# Mutating a nanobody against a bacterial PTS EIIA domain

The target is a bacterial PTS EIIA type-4 domain-containing protein.

Target sequence: MTRALLITHGDLAQGLLSAATQIVGPITDVDCLSNRGLSRDELVLRIGEWLDRDEDPVLLLVDFPGSSCHISSSIALRTRPGRAPLLCGVNLMMLVGLVNKRHELSGDELSQACLESARRSLQCKETSA

Starting nanobody, numbered sequentially along the chain: QVQLQESGGGLVQAGGSLRLSCAASGRTISSFAMGWFRQAPGKEREFVAAIDWNGGITYDADSVKGRFAISRDNAKNTVYLQMNSLKPEDTAVYYCAANGYGSISGRPSGYDYWGQGTQVTVSS

Structure prediction before any mutation:
């Protein structure tokens, strides 16, 4: 079953995991890493160490495109070709989608399903008559 | 950079109770998920119980569910395993483990830091 790492500024990763846990119950093998207090080299190293824990399928979820979290994740993956899809723009429904679908999907199929869940949660609704 | 030290193991009669402690040093463990694993002679290390970084979520192996309870005291930088209704098949070396990325796992590979282990022997 696919493991995931959320790499974000501040406490966003922990907050997302906490909220997802309230929605779907206990979640295993979805980890959090904040860039707070880490240099770029330290963040890259921590991501790489997490990726190298085992050979199970993995997925990286980062806060937004172009962020230091995105850049550091890309650097860690540069020496690990094909190791993980990297998704940007993490939100609550991306994580809920991951938890619901990772038991049956992996790799590119899982990442596309997670993106779809995330995108569908972004709506602008007008309720005027 | 985290050192874990287990204590509280020993010999106990079947049906008895023990409480294991895991004292952490080097760093506070308040953002760590913590786990207990055990290994009987000739067997692979097996998952026992885990607790997440804020203590709100626990996860127990089926073989110990209802008998063992993991808990944590972040003020004392310590994790506990309360073991009740002990059986001879619980005989093993018990290891404390820590995941600095904060989530629980049933896999040994989900933990970066390990204690030296404490022996628990349950006699019939």
């Amino acid at each position: 079953m696919t493991r995931a790492l959320l790499i974000t500024h501040g406490d966003l990763a922990q907050g997302l995991l906490s909220a997802a846990t309230q929605i779907v119950g206990p979640i295993t093998d979805v980890d959090c890493l904040s860039n707070r207090g880490l240099s770029r080299d330290e963040l890259v190293l921590r991501i790489g160490e997490w990726l190298d824990r085992d050979e199970d399928p993995v997925l990286l979820l980062v806060d937004f495109p172009g962020s230091s979290c995105h850049i550091s994740s890309s650097i860690a993956l540069r020496t690990r070709p094909g190791r993980a899809p990297l998704l940007c723009g993490v939100n609550l429904m991306m994580l809920v989608g991951l938890v619901n679908k990772r038991h049956e999907l992996s790799g590119d199929e899982l990442s596309q399903a997670c993106l779809e869940s995330a995108r569908r949660s972004l709506q602008c609704k007008e309720t005027s008559a | 950079q985290v050192q874990l030290q287990e204590s509280g193991g020993g010999l106990v009669q079947a049906g008895g109770s023990l409480r294991l402690s895991c004292a952490a040093s080097g760093r506070t463990i308040s953002s760590f998920a913590m786990g207990w694993f055990r290994q009987a002679p000739g067997k692979e290390r097996e998952f026992v119980a885990a607790i997440d970084w804020n203590g709100g979520i626990t996860y127990d192996a089926d073989s110990v569910k209802g008998r063992f309870a993991i808990s944590r005291d972040n003020a004392k930088n310590t994790v506990y395993l309360q073991m009740n209704s002990l059986k001879p098949e619980d005989t093993a070396v018990y290891y404390c483990a820590a995941n600095g990325y904060g989530s629980i796992s049933g896999r040994p590979s989900g933990y970066d830091y390990w204690g030296q282990g404490t022996q628990v022997t349950v006699s019939s």

All structures and changes in affinity here are a model's predictions, not experimental measurements.

## Round 1

What does G100->N, in the binder's CDR3, do to predicted affinity?

Result: Predicted affinity decreases. G100 only grazes the target's R46, and the asparagine adds just a light touch on target R53. Next door, binder Y101 loses a hydrogen bond to R46, though that need not be the cause. The starting nanobody remains the working design.

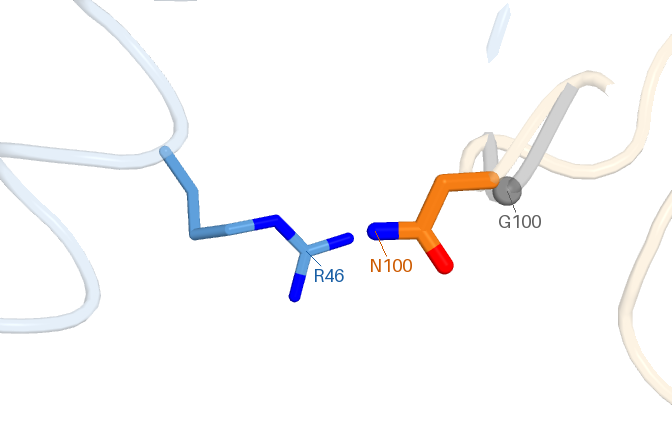
G100->N beside target R46, with the old side chain in gray, the new one in orange and target residues in blue. Each close-up shows one of several predicted models, with close polar atoms joined by dashes; the text follows the consensus of the predictions, so the two can differ.

## Round 2

How does the binder fare with I57->L/Y101->H/G110->P?

Result: Predicted affinity decreases sharply, and the complex cannot be modelled with confidence. In the working design, I57 rests on target T21 and P26, Y101 lies against target D31, L33, R46, W50 and R53, and the G110 backbone hydrogen-bonds to R53. Histidine offers a smaller ring and proline restricts the backbone, but the blame cannot be divided.

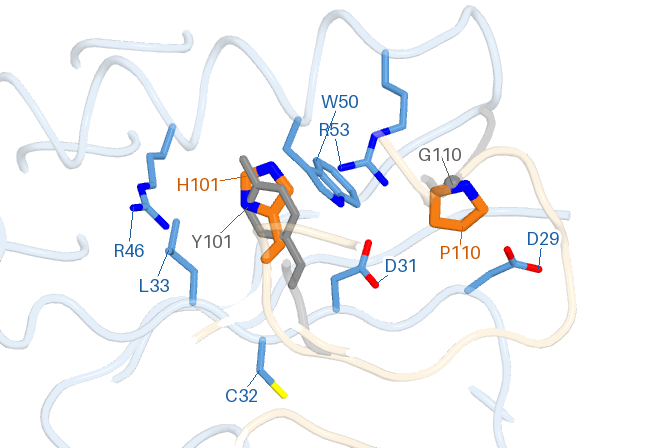
Y101->H and G110->P with target D29, D31, C32, L33, R46, W50 and R53.

## Round 3

What follows from W53->N/N99->F, in CDR2 and CDR3?

Result: There is a large decrease in predicted affinity, with no reliable binding mode. Binder W53 had leaned on target Q14, while N99 hydrogen-bonded to target D31 and R53. Asparagine's amide can donate to an acid and accept from an arginine, whereas a phenyl ring does neither. Shrinking the tryptophan may also contribute.

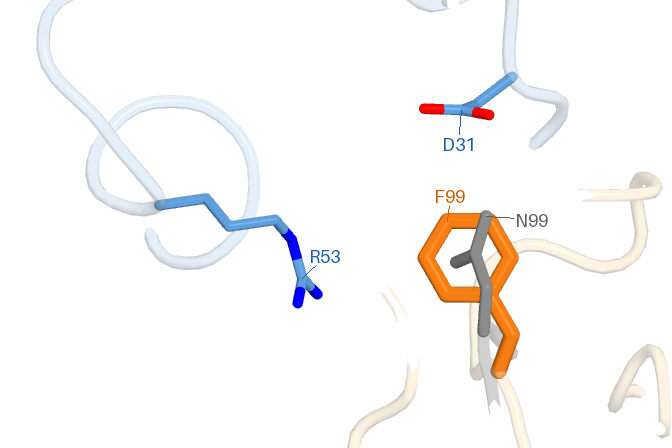
N99->F with target D31 and R53.

## Round 4

What is the effect of I104->M/G106->P in CDR3?

Result: Predicted affinity increases, and this becomes the working design. M104 keeps the backbone-to-backbone hydrogen bond with target D29 but gives up the isoleucine's contact with target T28. P106 now sits against T28, where glycine had no lasting contact. Proline may also stiffen the loop helpfully, although neither mutation is tested alone.

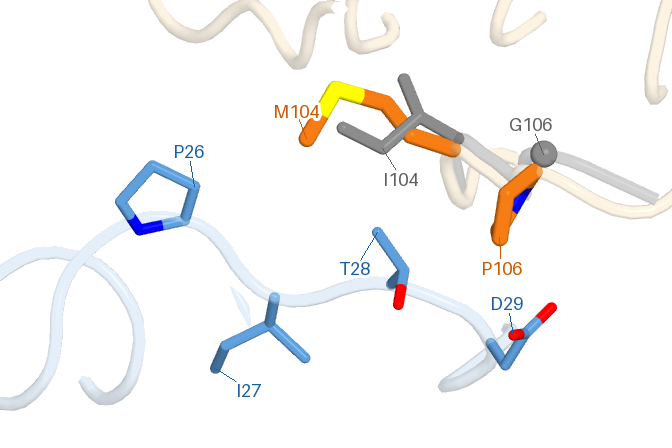
I104->M and G106->P with target P26, I27, T28 and D29.

## Round 5

How does the single mutation N99->G affect the binder?

Result: Predicted affinity decreases steeply. The hydrogen bonds to target D31 and R53 vanish with the side chain. Further along CDR3, S103 loses contacts with target D29 and V30, and R107 loses its salt bridge to target D54. N99 thus appears both to grip the target and to position the rest of the loop.

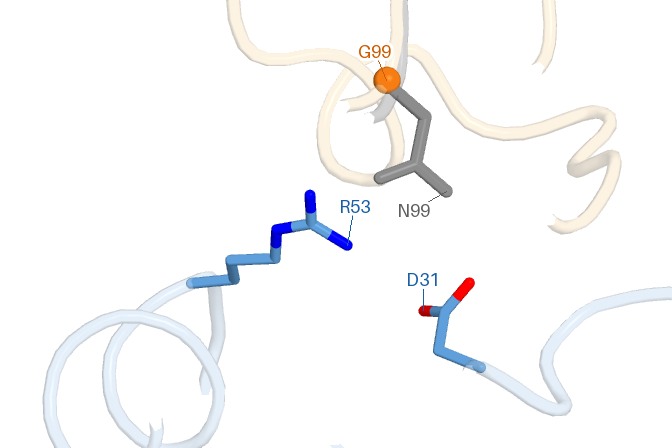
N99->G with target D31 and R53.

## Round 6

Which way does N99->D/M104->I/G110->S move predicted affinity?

Result: It decreases by a wide margin. D99 forms a salt bridge with target R53 but puts a negative charge beside target D31. I104 regains contact with target T28 and S110 keeps the backbone bond to R53, while S103 again loses contacts with target D29 and V30. Repulsion from D31 is a plausible cause, though it is not isolated.

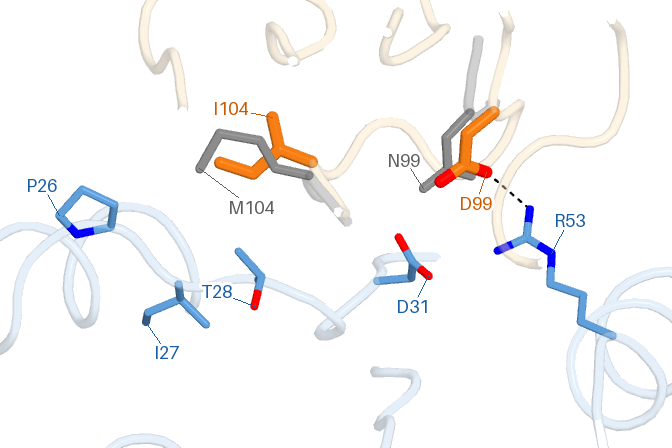
M104->I and N99->D with target P26, I27, T28, D31 and R53.

## Round 7

What happens with N99->W/G100->D/S103->G?

Result: A large decrease in predicted affinity leaves the binder without a trustworthy placement. Tryptophan puts a bulky ring where N99 linked target D31 and R53. Position 100, previously close to target R46, gains a charge, and position 103 loses a side chain that lay along target V30 and D31. The combination hides what each mutation does.

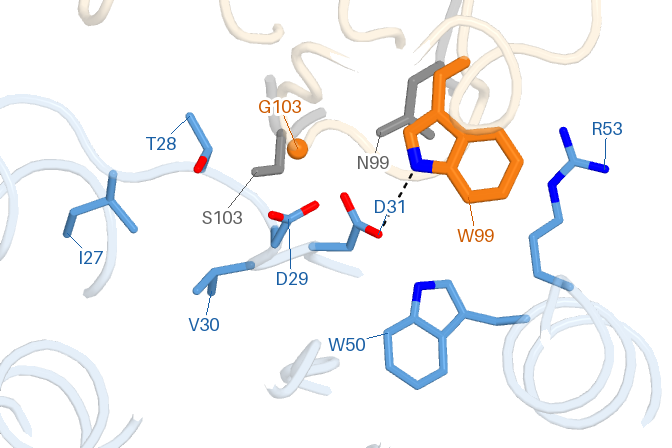
S103->G and N99->W with target I27, T28, D29, V30, D31, W50 and R53.

## Round 8

What does S103->G do on its own?

Result: Predicted affinity increases, so the mutation joins the working design. Serine hydrogen-bonded to the backbone of target D29 and V30 and pressed against V30 and D31. Glycine keeps only the backbone hydrogen bond to D31, so the contacts do not explain the gain. Perhaps it lets the loop settle against the target's strand with less strain.

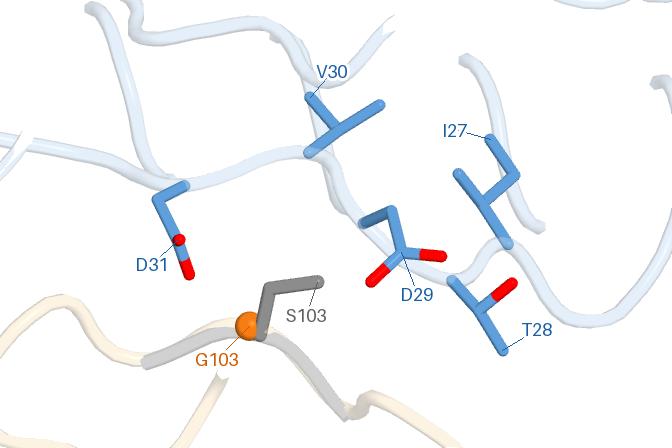
S103->G with target I27, T28, D29, V30 and D31.

## Round 9

How does G56->R/N99->D/M104->I compare with the working design?

Result: Predicted affinity decreases greatly. Binder R56 reaches target T21, but I57 loses T21 and P26, and Y59 loses target T28. I104 retains the backbone bond to target D29. D99 once more pairs with target R53 while sitting near the like-charged D31. Either that repulsion or the disturbed CDR2 contacts could be responsible.

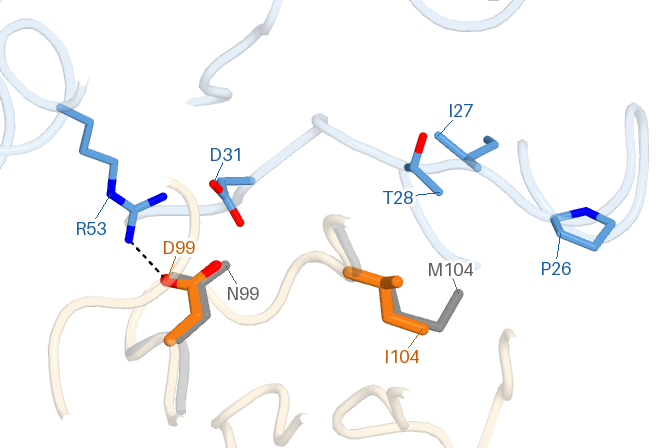
M104->I and N99->D with target P26, I27, T28, D31 and R53.

## Round 10

What comes of N54->D/G100->P?

Result: Predicted affinity is essentially unchanged, and the working design stays as it is. Binder position 54 has no stable target contact before or after. P100 brushes target R53 instead of R46, and Y101 loses a hydrogen bond and its packing with R46. That bond therefore seems dispensable, and is a doubtful explanation for round 1.

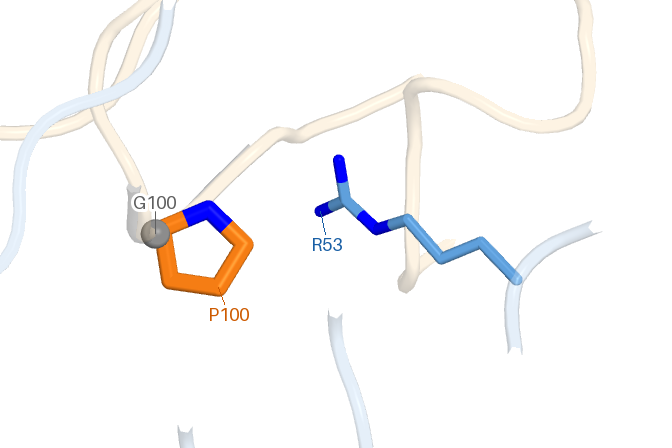
G100->P beside target R53.

## Round 11

How does the binder respond to N99->R/G103->D/M104->F?

Result: Predicted affinity decreases heavily, and no dependable complex emerges. Arginine would bring a long, positive side chain to the site where N99 bonded to target D31 and R53. D103 would add an acid near D31, and F104 a large ring where the backbone pairs with target D29. Any of these could disrupt the fit.

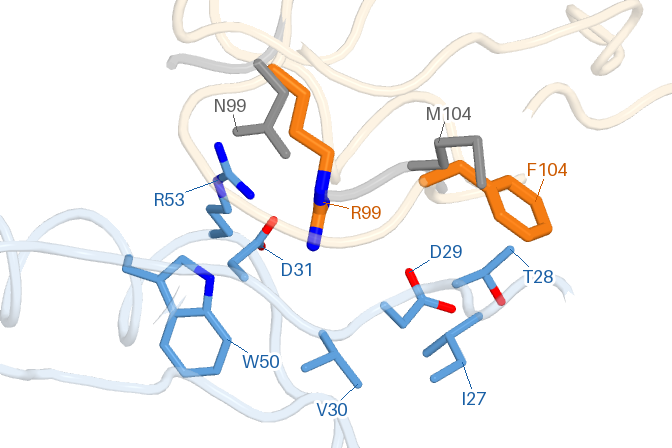
N99->R and M104->F, laid onto the earlier design's pose, with target I27, T28, D29, V30, D31, W50 and R53.

## Round 12

What is the effect of A33->G/I57->S/G100->P, one mutation in each CDR?

Result: Predicted affinity increases, and all three enter the working design. Binder position 33 makes no persistent target contact either way. S57 only skims target T21 and P26, where isoleucine packed firmly. P100 again grazes target R53, and Y101 again loses a hydrogen bond to target R46. These contacts do not account for the gain, and no single mutation can be credited.

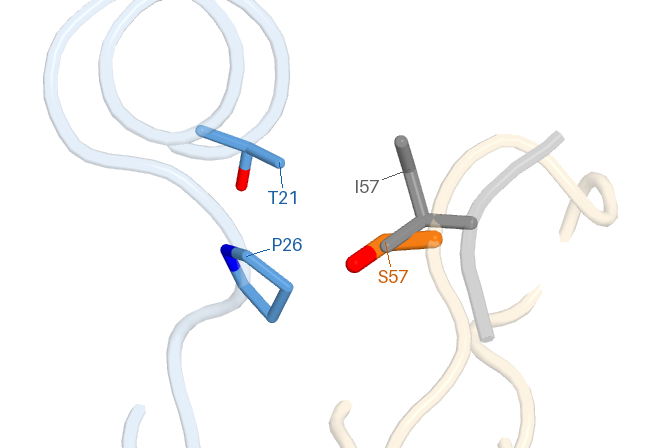
I57->S with target T21 and P26.

## Round 13

What does W53->S/Y101->E do?

Result: It brings a large decrease in predicted affinity. Binder W53 had covered Q14, L17 and S18 on a target helix, and serine holds none of them. E101 keeps contact with target D31 and the backbone bond to C32, and forms a salt bridge with R46, but loses the ring's packing on target L33, W50 and R53. That bridge and a new contact between M104 and target P26 apparently cannot offset the lost aromatic surface.

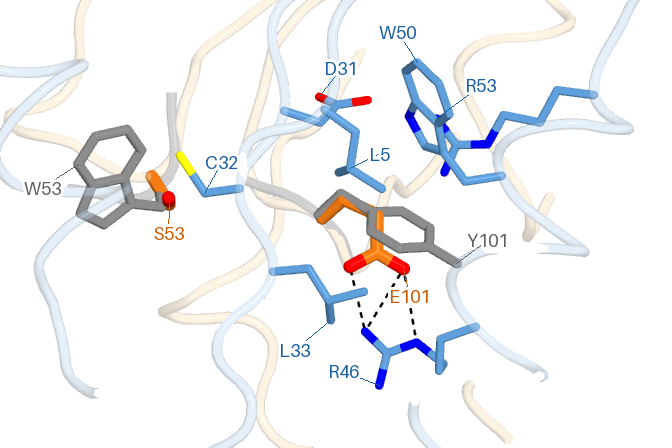
Y101->E and W53->S with target L5, D31, C32, L33, R46, W50 and R53.

## Round 14

How does R107->Y/Y111->G, in CDR3, turn out?

Result: Predicted affinity decreases substantially. R107 formed salt bridges with target D29, D54 and D56 and hydrogen-bonded to the backbone of target M1, despite the nearby positive R3. Tyrosine merely brushes D29. Binder S109 shifts its packing from D54 to target R53, and G110 gains a bond to the R53 backbone. Position 111 hardly touches R53 in either form, so the lost charge pairing is the likelier cause.

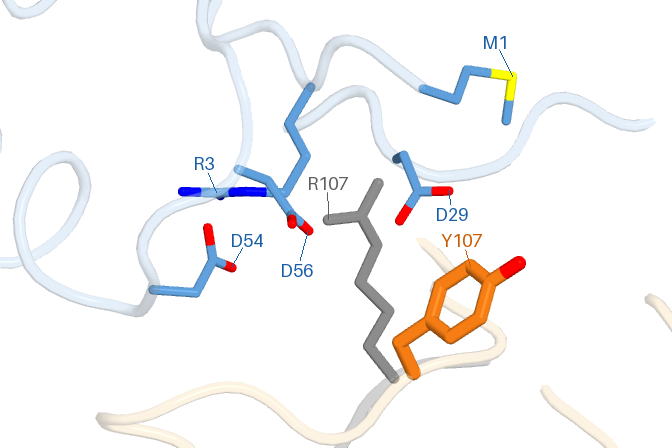
R107->Y with target M1, R3, D29, D54 and D56.

## Round 15

What happens when Y101->R is made alone?

Result: Predicted affinity decreases. Arginine keeps the backbone bond to target C32 and packing on D31 and W50, and adds a salt bridge with D31. However, it loses target L33 and R46 and brings positive charge close to target R53. Binder N99 and G110 lose their hydrogen bonds to R53, although S109 gains one. The site seems to suit a neutral aromatic ring better than a charge.

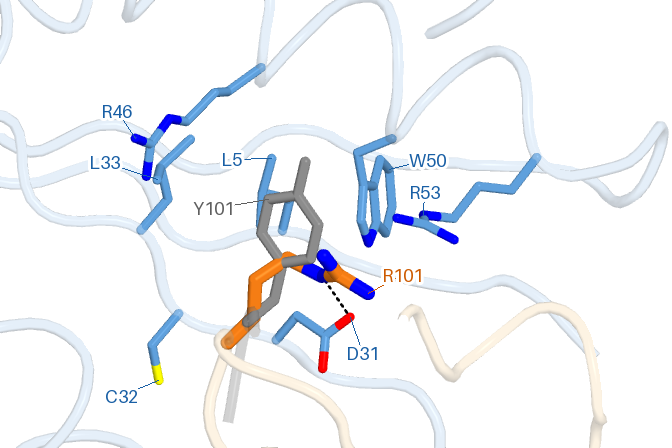
Y101->R with target L5, D31, C32, L33, R46, W50 and R53.

## Round 16

How does the design fare with N99->D/Y101->L/S105->L?

Result: The decrease in predicted affinity is large, and the model finds no convincing arrangement. D99 would again place an acid by target D31. L101 lacks the broad ring that lay against target L33 and W50, and L105 cannot make the serine hydroxyl's hydrogen bond to target D29. Their separate effects are unknown.

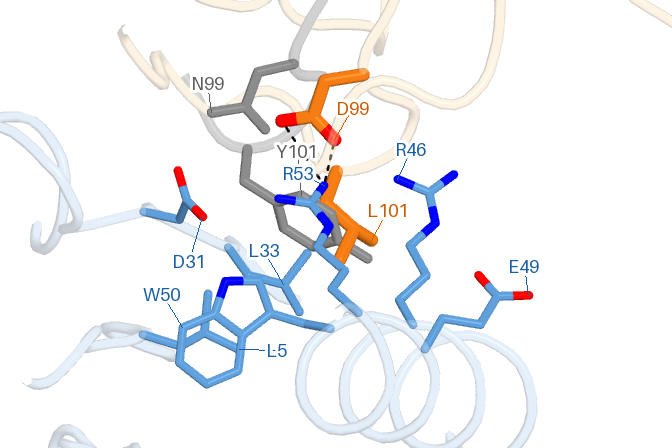
Y101->L and N99->D with target L5, D31, L33, R46, E49, W50 and R53.

## What this target wants from a binder

The best design is the working design from round 12, carrying A33->G/I57->S/G100->P/S103->G/I104->M/G106->P. Its interface is modelled confidently, and its predicted affinity is far above that of the start.

Final sequence: QVQLQESGGGLVQAGGSLRLSCAASGRTISSFGMGWFRQAPGKEREFVAAIDWNGGSTYDADSVKGRFAISRDNAKNTVYLQMNSLKPEDTAVYYCAANPYGGMSPRPSGYDYWGQGTQVTVSS

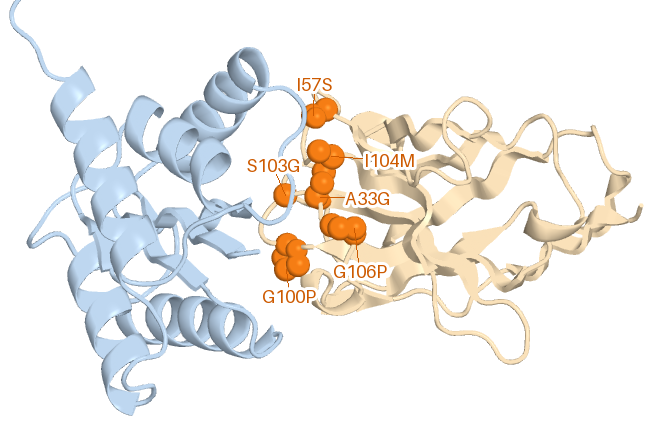
The final complex, with the target in pale blue, the binder in pale orange and side chains that differ from the start as orange spheres.

The predictions favor a CDR3 that follows the target from D29 to C32, making backbone hydrogen bonds through binder positions 101, 103 and 104. Position 99 appears to need a small neutral amide linking target D31 and R53. Position 101 suits tyrosine, spread between the target's strand and the helix bearing R46, W50 and R53. Position 107 suits arginine, facing the acidic patch of target D29, D54 and D56.

Around these anchors, binder S105 bonds to target D29, S109 to target D54, and G110 and D112 to target R53. In CDR2, W53 covers target Q14, L17 and S18, and Y59 rests on target T28. Glycine is favored over serine at 103, while M104 with P106, and G33 with S57 and P100, are supported only as groups.

The predictions argue against replacing binder N99, putting either charge at 101, using asparagine at 100 or removing the positive charge at 107. Shrinking W53 also looks risky, though it is never tested alone. Above all, avoid chasing a salt bridge that costs aromatic packing or sets a side chain beside a like charge.